# Designing a minibinder against a bacterial GntR family regulator

The target, a GntR family transcriptional regulator: MSNFGLQQNTSVPLYRQLKDKILSDISSGKLAEGEKIPTEIELSELYNISRITVRNAVKELVAEGYLVKKQGKGTFVCLPKIERKVVHLLSFTAACDANHLPTHSVVTRREILQDYRNARQLLELESDDSVLYIQRLRIAGDAPLMLENNYYSLKRLGFLQQEDLSGSLYQLLREKYAIVPTYAGETTVEMVRADSDSAPLLKQPPGEPLFLMKTLILDSQHQPIHYGEQYIVAERYTFSF

The starting binder, 76 residues with three helices: MSSEELLEEFIETMRELFREFSNNGFSEERMERFSRKLKELIREFKRNDGKDEKVKFAIEIAIAVLIAVYYIFEFY

Backbone model:
């Protein structure tokens, strides 16, 4: 853990900053469920902050269910007891019948980025091009299913800045712009844990397992359309046949 | 079929799917074939007592990919 990631001269109180740091470590997996965290004295020394500030941060995390104090043994990471919302859409039956599950999208971020190097390389952007970043939450009924992080050439797909993206993006691309998403390029899937940004959007507790699918999508002439980093809710599946 | 054989079948199915996506592109028909293969392998997993944790994880990955591709390409 970084000893000096906290800033005394911001409007954010130090206890909130420490709380957010611990939550980030839980969600990233750096602090595993059941792991003992450092004592209040050790945290005070590690972050060079008062013991009162540490106590307040720990007290809030305990009240919120991310930590549990065990008398005489220390303070341990726990995950909040999750009311399992069985999202019927993620059961095996629903996944196999996904072609009848209507969805909609909510755009949560739409930004121009200058130096996201991974996307620039994969999209094969020229030096004078920029990355258009669009984040969408994909929702079926009331249940978020996926947080889409898509990266585009600003020169080629800059029109997306002004378009309504609550509906079908790919229908918009095909019908209005004659861009046909066709092939997958480089693709990976890994397990990650929901962090302080993704968890609230996906209605998941921090530290909940998600799948992260990274993929490049190409048009019918094998030209890049977008690079995506998609966070997919990884709920336990009930298998029935 | 043994749990090890099931795991290899899931891995090969995923490799084949992405090889098809790279070479022949996405289609609803290919997603349906993938879904049918997945159902068949899950059925075999249940016959095999349904408890191997590596096979369970492979199933979860395959389902997550199915969902992601289905929603990305909007084959609903």
């Amino acid at each position: 853990m970084s000893n000096f990631g906290l800033q005394q001269n911001t409007s954010v109180p130090l206890y909130r900053q420490l709380k957010d740091k611990i939550l980030s470590d839980i969600s990233s997996g750096k602090l595993a469920e059941g792991e003992k965290i450092p004592t209040e004295i050790e945290l005070s020394e590690l972050y060079n902050i008062s013991r009162i500030t540490v106590r307040n941060a720990v007290k809030e995390l305990v009240a919120e269910g991310y930590l549990v104090k065990k008398q005489g043994k220390g303070t341990f990471v726990c995950l909040p007891k999750i009311e399992r919302k069985v999202v019927h859409l993620l059961s095996f039956t629903a996944a196999c019948d996904a072609n009848h599950l209507p969805t909609h999208s909510v755009v949560t971020r739409r930004e121009i980025l200058q130096d996201y190097r991974n996307a620039r390389q994969l999209l094969e952007l020229e030096s004078d091009d920029s990355v258009l970043y669009i984040q969408r939450l994909r929702i079926a009924g009331d249940a978020p299913l996926m947080l889409e992080n898509n990266y585009y050439s600003l020169k080629r797909l800059g029109f997306l800045q002004q378009e309504d993206l609550s509906g079908s993006l790919y229908q918009l691309l095909r019908e209005k712009y004659a861009i046909v998403p066709t092939y997958a390029g480089e693709t990976t899937v890994e397990m990650v844990r929901a962090d302080s940004d993704s968890a609230p959007l996906l209605k998941q507790p921090p530290g909940e397992p998600l799948f992260l699918m990274k993929t490049l999508i190409l048009d019918s002439q094998h030209q890049p359309i977008h690079y995506g980093e998609q966070y997919i809710v990884a709920e336990r599946y009930t298998f029935s046949f | 079929m043994s749990s090890e054989e099931l795991l290899e079948e899931f891995i090969e199915t995923m490799r084949e799917l992405f090889r098809e996506f790279s070479n022949n592109g996405f289609s609803e028909e290919r997603m349906e074939r993938f879904s049918r293969k997945l159902k068949e392998l899950i059925r075999e997993f249940k016959r095999n007592d349904g408890k191997d944790e590596k096979v369970k994880f492979a199933i979860e990955i395959a389902i997550a990919v199915l969902i992601a591709v289905y929603y990305i390409f909007e084959f609903y």

The site is largely nonpolar. In the starting model, the binder's third helix covers target strand residues Val189, Phe211 and Ile232 and reaches toward Arg138 and Tyr170. The first helix and the following loop meet target residues 182 to 187, while the second helix meets Phe92, Phe239 and Phe241.

All structures and binding outcomes here are computed predictions, not measurements. Each variant is compared with the parent sequence, the best design up to that point.

## Variant 1

Carrying p.Lys56Arg + p.Phe75Glu, the binder is predicted to interact more weakly than the parent sequence, which is kept. Both sites lie in helix 3, where Lys56 has no stable contact and Phe75 only grazes target Asn99. The variant cannot be placed reliably, so contacts do not explain the decline.

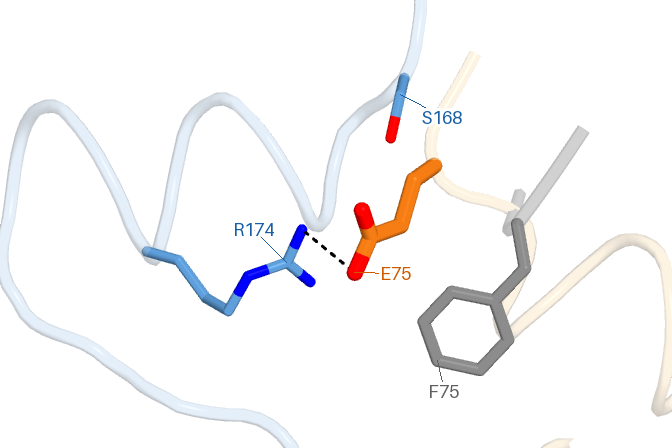
The p.Phe75Glu change near target Ser168 and Arg174, with the old side chain gray, the new one orange and target residues blue. Each close-up shows one of several predicted models, with close polar atoms joined by dashes; the text follows the consensus of the predictions, so the two can differ.

## Variant 2

For p.Leu38Ile + p.Ile63Met, the prediction is essentially no change, and the parent sequence stays. The binder shifts, and position 38 in helix 2 loses a faint touch on target Phe92. In helix 3, Met63 lies against target Leu89 and Phe239, whereas Ile63 meets Tyr237, apparently an even exchange of nonpolar contacts.

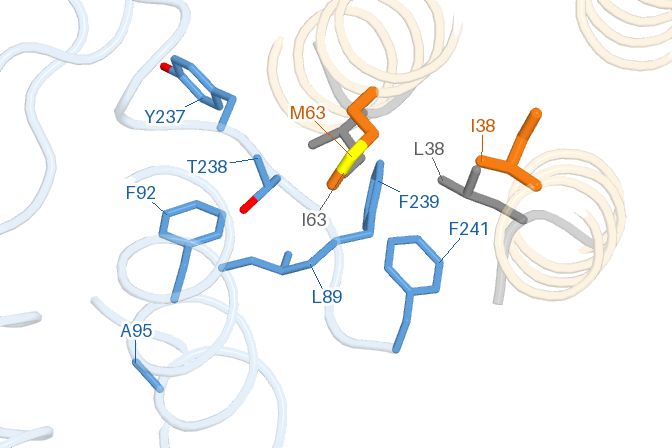
The p.Ile63Met and p.Leu38Ile changes with target Leu89, Phe92, Tyr237 and Phe239.

## Variant 3

Predicted binding after p.Ser35Thr + p.Tyr70Leu is about the same, so neither is retained. Position 35 in helix 2 stops brushing target Cys96, and position 70 in helix 3 leaves target Asn99. Either these contacts matter little or new ones, such as binder Phe45 against target Phe239, compensate.

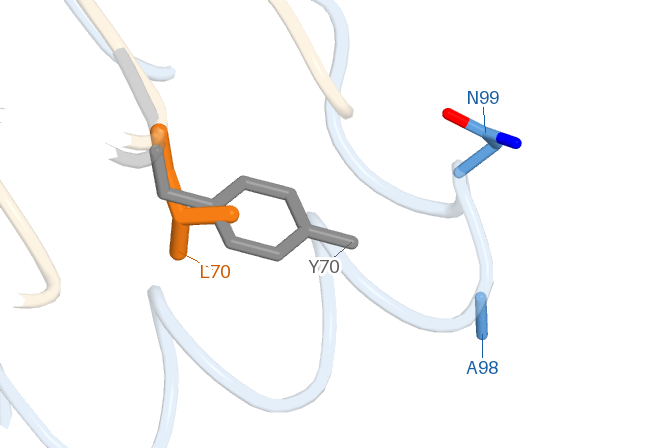
The p.Tyr70Leu change beside target Ala98 and Asn99.

## Variant 4

If the binder receives p.Phe21Leu + p.Ile61Lys, it is expected to bind more strongly, and this becomes the parent sequence. In helix 1, Phe21 only skims target Tyr183 and Ala184. In the shifted pose, Leu21 nestles against Ala184, and both it and binder Ser22 hydrogen-bond to that residue, backbone to backbone. The smaller side chain may allow this closer approach, although neither change is tested alone.

In helix 3, Lys61 keeps isoleucine's contacts with target Val189 and Phe211, plausibly through its hydrocarbon stem. Binder Arg43 gains a salt bridge to target Glu83, while binder Phe26 loses some packing.

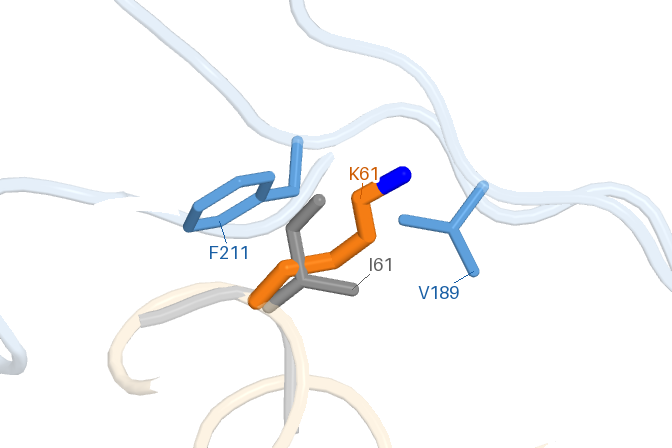
The p.Ile61Lys change with target Val189 and Phe211, the old binder superimposed on the new pose.

## Variant 5

The p.Ser22Lys + p.Phe75Glu variant is predicted to bind about as well as the parent sequence and is set aside. Binder position 22 loses its backbone bond to target Ala184. Position 75 trades packing on target Thr93 and Cys96, and a backbone hydrogen bond to Arg138, for a salt bridge with that arginine. The pose moves and the bridge to target Glu83 disappears, so gains and losses may cancel.

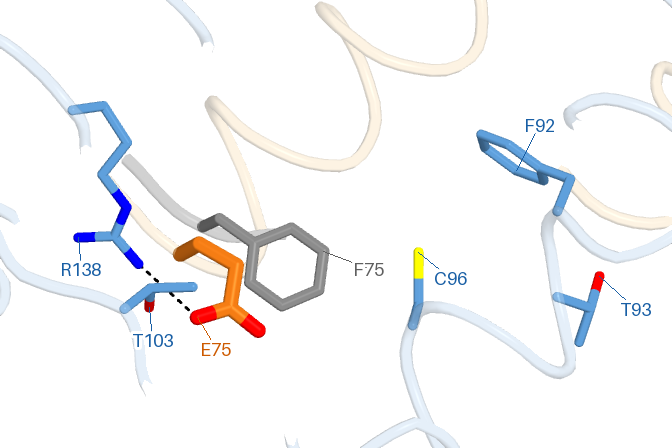
The p.Phe75Glu change with target Thr93, Cys96 and Arg138.

## Variant 6

With p.Ser22Lys + p.Lys39Ile, the modelled interaction is stronger, and both changes are carried forward. Lys22 preserves serine's backbone bond to target Ala184, and Ile39 in helix 2 rests against target Glu83 as lysine does. These unchanged contacts leave the gain unexplained.

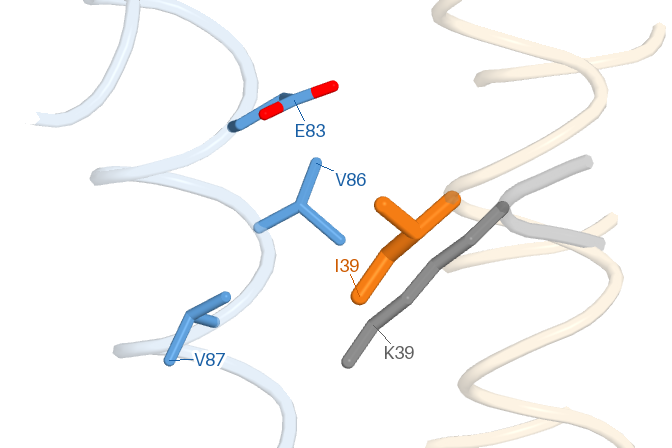
The p.Lys39Ile change with target Glu83, Val86 and Val87.

## Variant 7

For p.Gly25Ser + p.Ile42Tyr + p.Ile63Tyr, the prediction is a large regression, and the parent sequence stands. Its loop residue Gly25 grazes target Thr182 and Tyr183, Ile42 meets target Ile82, and Ile63 lies against target Val86, Tyr237 and Phe239. The variant has no reliable pose. Two rigid rings may crowd these nonpolar contacts, or the loop may need glycine's flexibility.

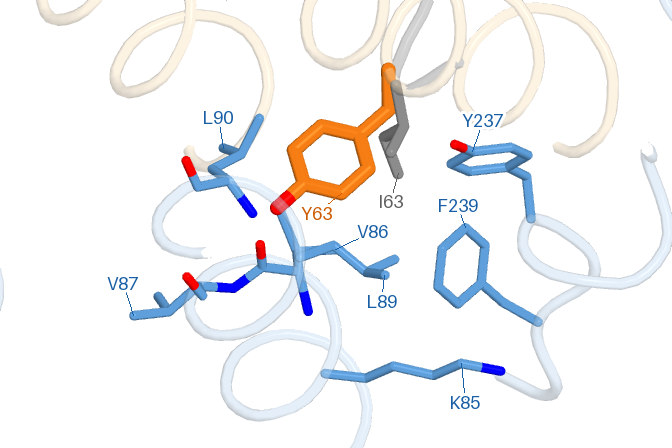
The p.Ile63Tyr change with target Val86, Tyr237 and Phe239, the variant superimposed on the earlier pose.

## Variant 8

Predicted binding after p.Lys22Val + p.Phe73Leu is much weaker, so both are dropped. In the parent sequence, Lys22 bonds to the backbone of target Ala184, and Phe73 in helix 3 spans target residues 181 to 184 and Ile217. No dependable pose emerges. Leucine may cover too little of that surface, while valine, branched close to the backbone, may disturb helix 1.

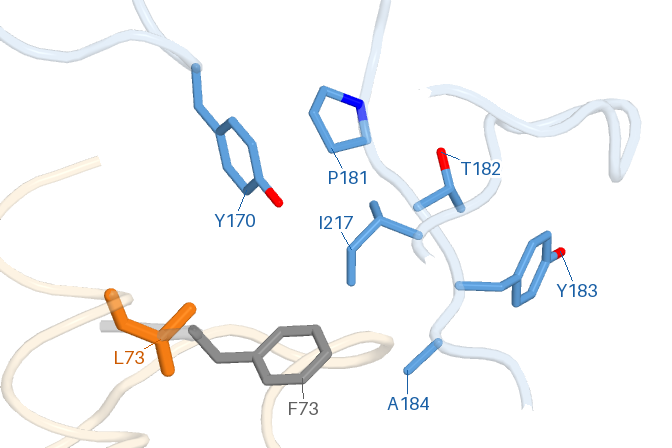
The p.Phe73Leu change with target Pro181, Tyr183, Ala184 and Ile217.

## Variant 9

Given p.Met31Tyr + p.Ile42Met + p.Tyr71Leu, the binder is expected to bind more strongly, making this the new parent sequence. In helix 2, position 31 goes from no stable contact to brushing target Thr93, and Met42 adds target Val86 to the existing Ile82 contact. In helix 3, Leu71 keeps tyrosine's packing on target Arg138 and Met146, adds Leu145, and hydrogen-bonds to Arg138 through its backbone.

A compact nonpolar side chain seems to suit this patch. However, the pose also shifts, taking binder Ile39 from target Glu83 to the more compatible Leu90, so the credit cannot be assigned.

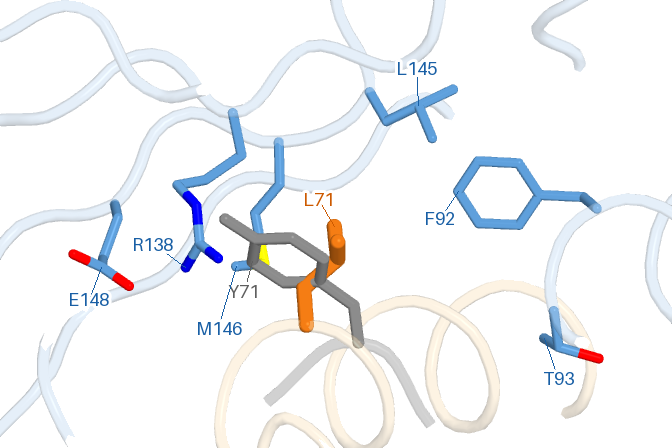
The p.Tyr71Leu change with target Arg138, Leu145 and Met146.

## Variant 10

The p.Glu60Leu + p.Ala68Gly + p.Phe75Glu variant is predicted to bind more tightly and replaces the parent sequence. All three changes lie in helix 3. Leu60 meets target Phe211 as glutamate does, but is a better chemical match for the ring. Gly68 loosens alanine's packing on target Met213 and Ile232. Whereas Phe75 only skims target Asp97, Glu75 hydrogen-bonds to target Thr103 and, through its backbone, to Arg138.

The binder resettles, and its terminal Tyr76 gains target Met146 and Glu148, perhaps because glycine makes room. Glu75 has now accompanied a decline, a tie and a gain, so any benefit probably depends on context.

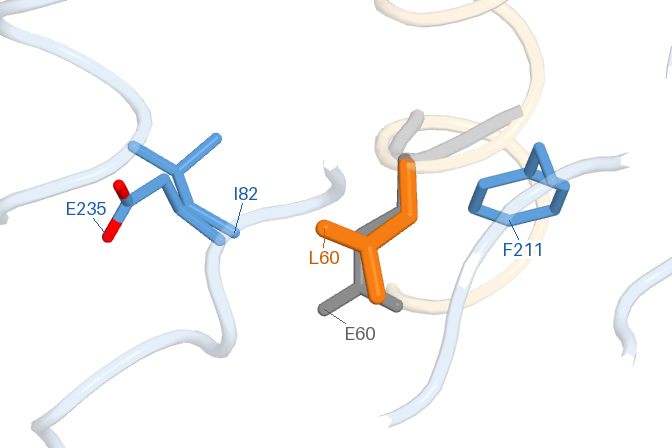
The p.Glu60Leu change with target Ile82, Phe211 and Glu235, the old binder superimposed on the new pose.

## Variant 11

Carrying p.Asp52Tyr + p.Phe57Met + p.Tyr70Trp, the binder forms a far weaker predicted interaction, and the parent sequence is kept. Loop position 52 has no stable contact either way. In helix 3, Met57 loses phenylalanine's hold on target Met191 and Phe211, and Trp70 meets target Leu89 in place of Phe92. The pose shifts and binder Leu21 parts from target Ala184. Losing the ring at 57 or enlarging the one at 70 could unseat the helix.

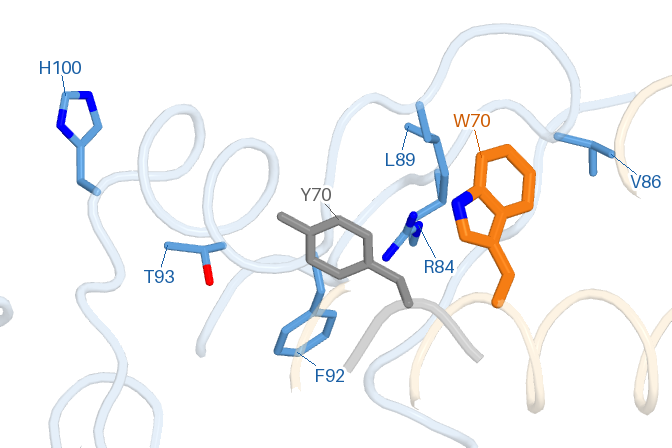
The p.Tyr70Trp change with target Val86, Leu89 and Phe92.

## Variant 12

For p.Lys51Leu + p.Ala64Val + p.Phe73Asp, the prediction is a steep decline, and none is retained. Loop residue Lys51 has no stable contact, while Ala64 and Phe73 in helix 3 rest on target Phe211 and Ile217, respectively. The variant cannot be placed reliably. Valine may be too bulky, and aspartate brings charge to a nonpolar contact. Both replacements of Phe73 accompany large losses, suggesting that the ring matters, though neither is isolated.

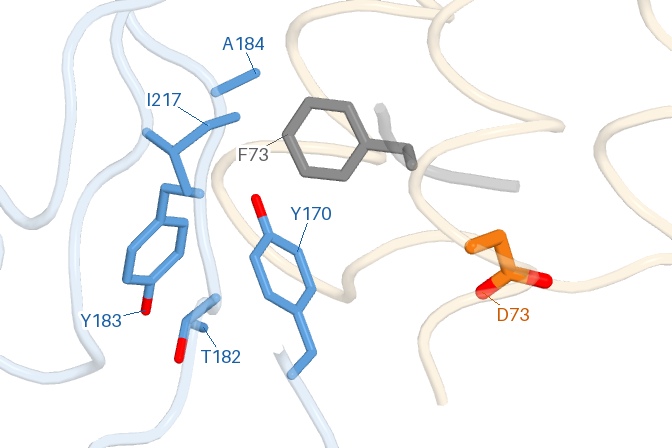
The p.Phe73Asp change with target Tyr170, Tyr183 and Ile217.

## Variant 13

Predicted binding after p.Ser3Gln + p.Ile72Met is much weaker, leaving the parent sequence in place. Position 3 in helix 1 makes no stable contact with either side chain, so position 72 is the likelier cause. Isoleucine sits against target Tyr170 and Ile217, whereas the longer methionine reaches Met213 and Thr215. The pose changes, and binder Glu75 loses its hydrogen bonds to target Thr103 and Arg138.

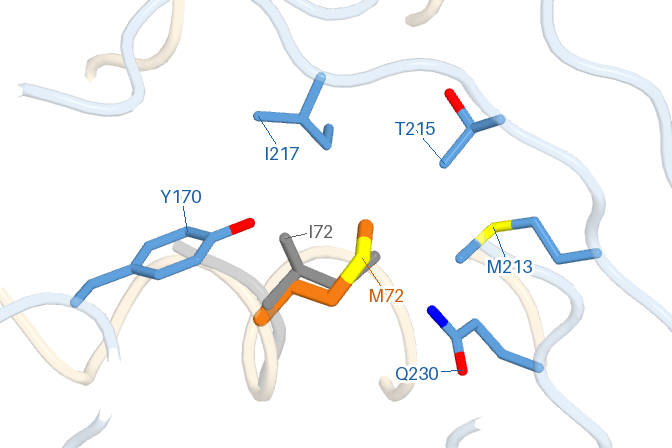
The p.Ile72Met change with target Tyr170, Met213, Thr215 and Ile217.

## Variant 14

If the binder receives p.Arg36Tyr + p.Met42Glu + p.Tyr76Glu, it is expected to bind less strongly, so the parent sequence stays. In helix 2, previously unengaged positions 36 and 42 now meet target Val87 and graze Phe241, respectively.

The greater difference is at the binder's end. Tyr76 lies among target Met146, Glu148, Tyr170 and His226, hydrogen-bonds to Asn150 and Gln230, and makes backbone bonds with residues 168 to 170. In the shifted pose, Glu76 merely brushes target Ser168 and Gln171. This pocket probably favors a ring with a polar tip over a negative charge.

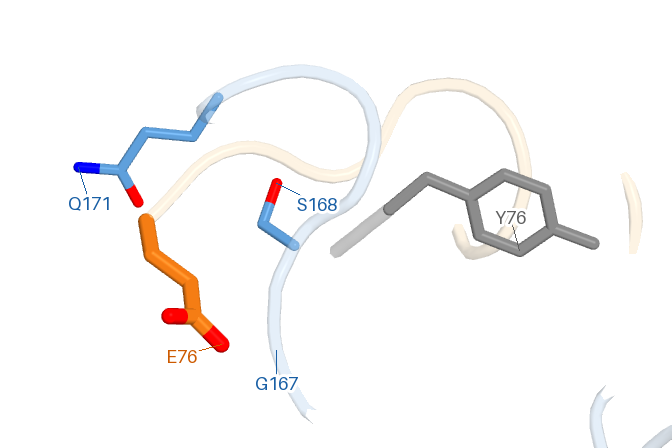
The p.Tyr76Glu change with target Ser168 and Gln171, the old binder superimposed on the new pose.

## Variant 15

The p.Lys51Asn + p.Val65Ile + p.Leu71Lys variant is predicted to bind far more weakly and is discarded. Loop position 51 remains unengaged. In helix 3, Ile65 keeps target Val189 but loses Met213. Lys71 retains target Met146, gives up leucine's contact with Leu145, and brings positive charge near Arg138. Repulsion plausibly contributes, and as the binder shifts, its Glu75 trades the bond to target Thr103 for a salt bridge with Arg138.

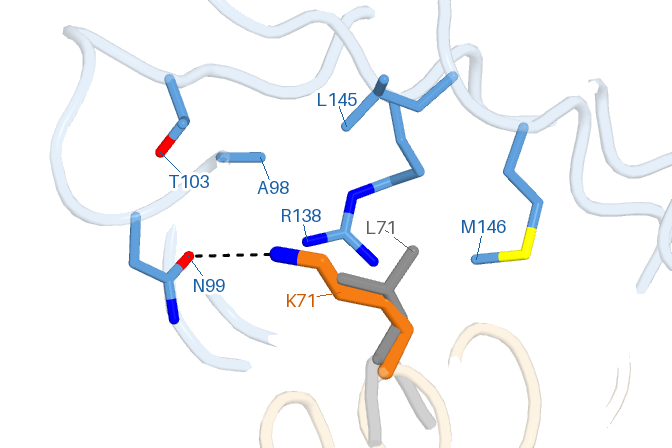
The p.Leu71Lys change with target Arg138, Leu145 and Met146.

## The best design and what the target favors

Variant 10 is the overall best, with a confidently modelled interface and far stronger predicted binding than the start. It accumulates the changes from variants 4, 6, 9 and 10.

Its sequence is: MSSEELLEEFIETMRELFRELKNNGFSEERYERFSRKLIELMREFKRNDGKDEKVKFAILKAIAVLIGVYLIFEEY

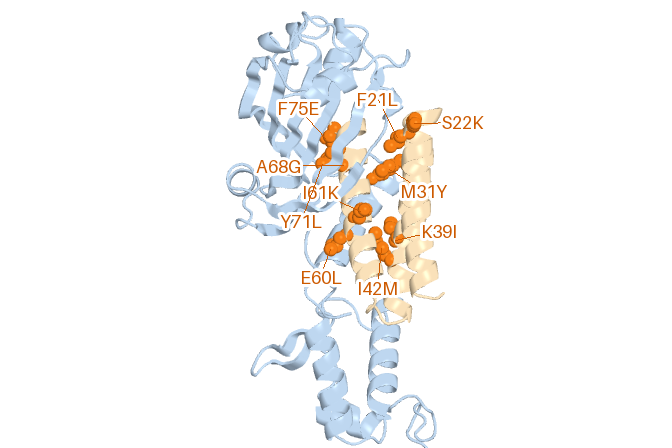
The final complex, with the target pale blue, the binder pale orange and side chains that differ from the start as orange spheres.

The predictions favor a mostly nonpolar third helix. Binder Phe57, Leu60, the stem of Lys61, a small Ala64 and Val65 cover the target patch around Val189 and Phe211. Leu71 suits target Leu145 and Met146, while branched Ile72 and aromatic Phe73 meet target Ile217. Ile39 and Leu66 supply nonpolar partners for target Leu90.

Polar contacts appear to secure the edges. Binder Leu21 and Phe26 bond to the backbones of target Ala184 and Thr182, Lys22 pairs with target Glu186, and Glu75 bonds to target Thr103 and Arg138. Tyr76 provides both a ring and hydrogen bonds in the pocket by target Tyr170.

The models disfavor positive charge at binder position 71, negative charge at 73 or 76, methionine at 72, loss of the ring at 57 or 73, and tyrosines at 42 and 63. Every variant combines changes, so each of these preferences remains an inference.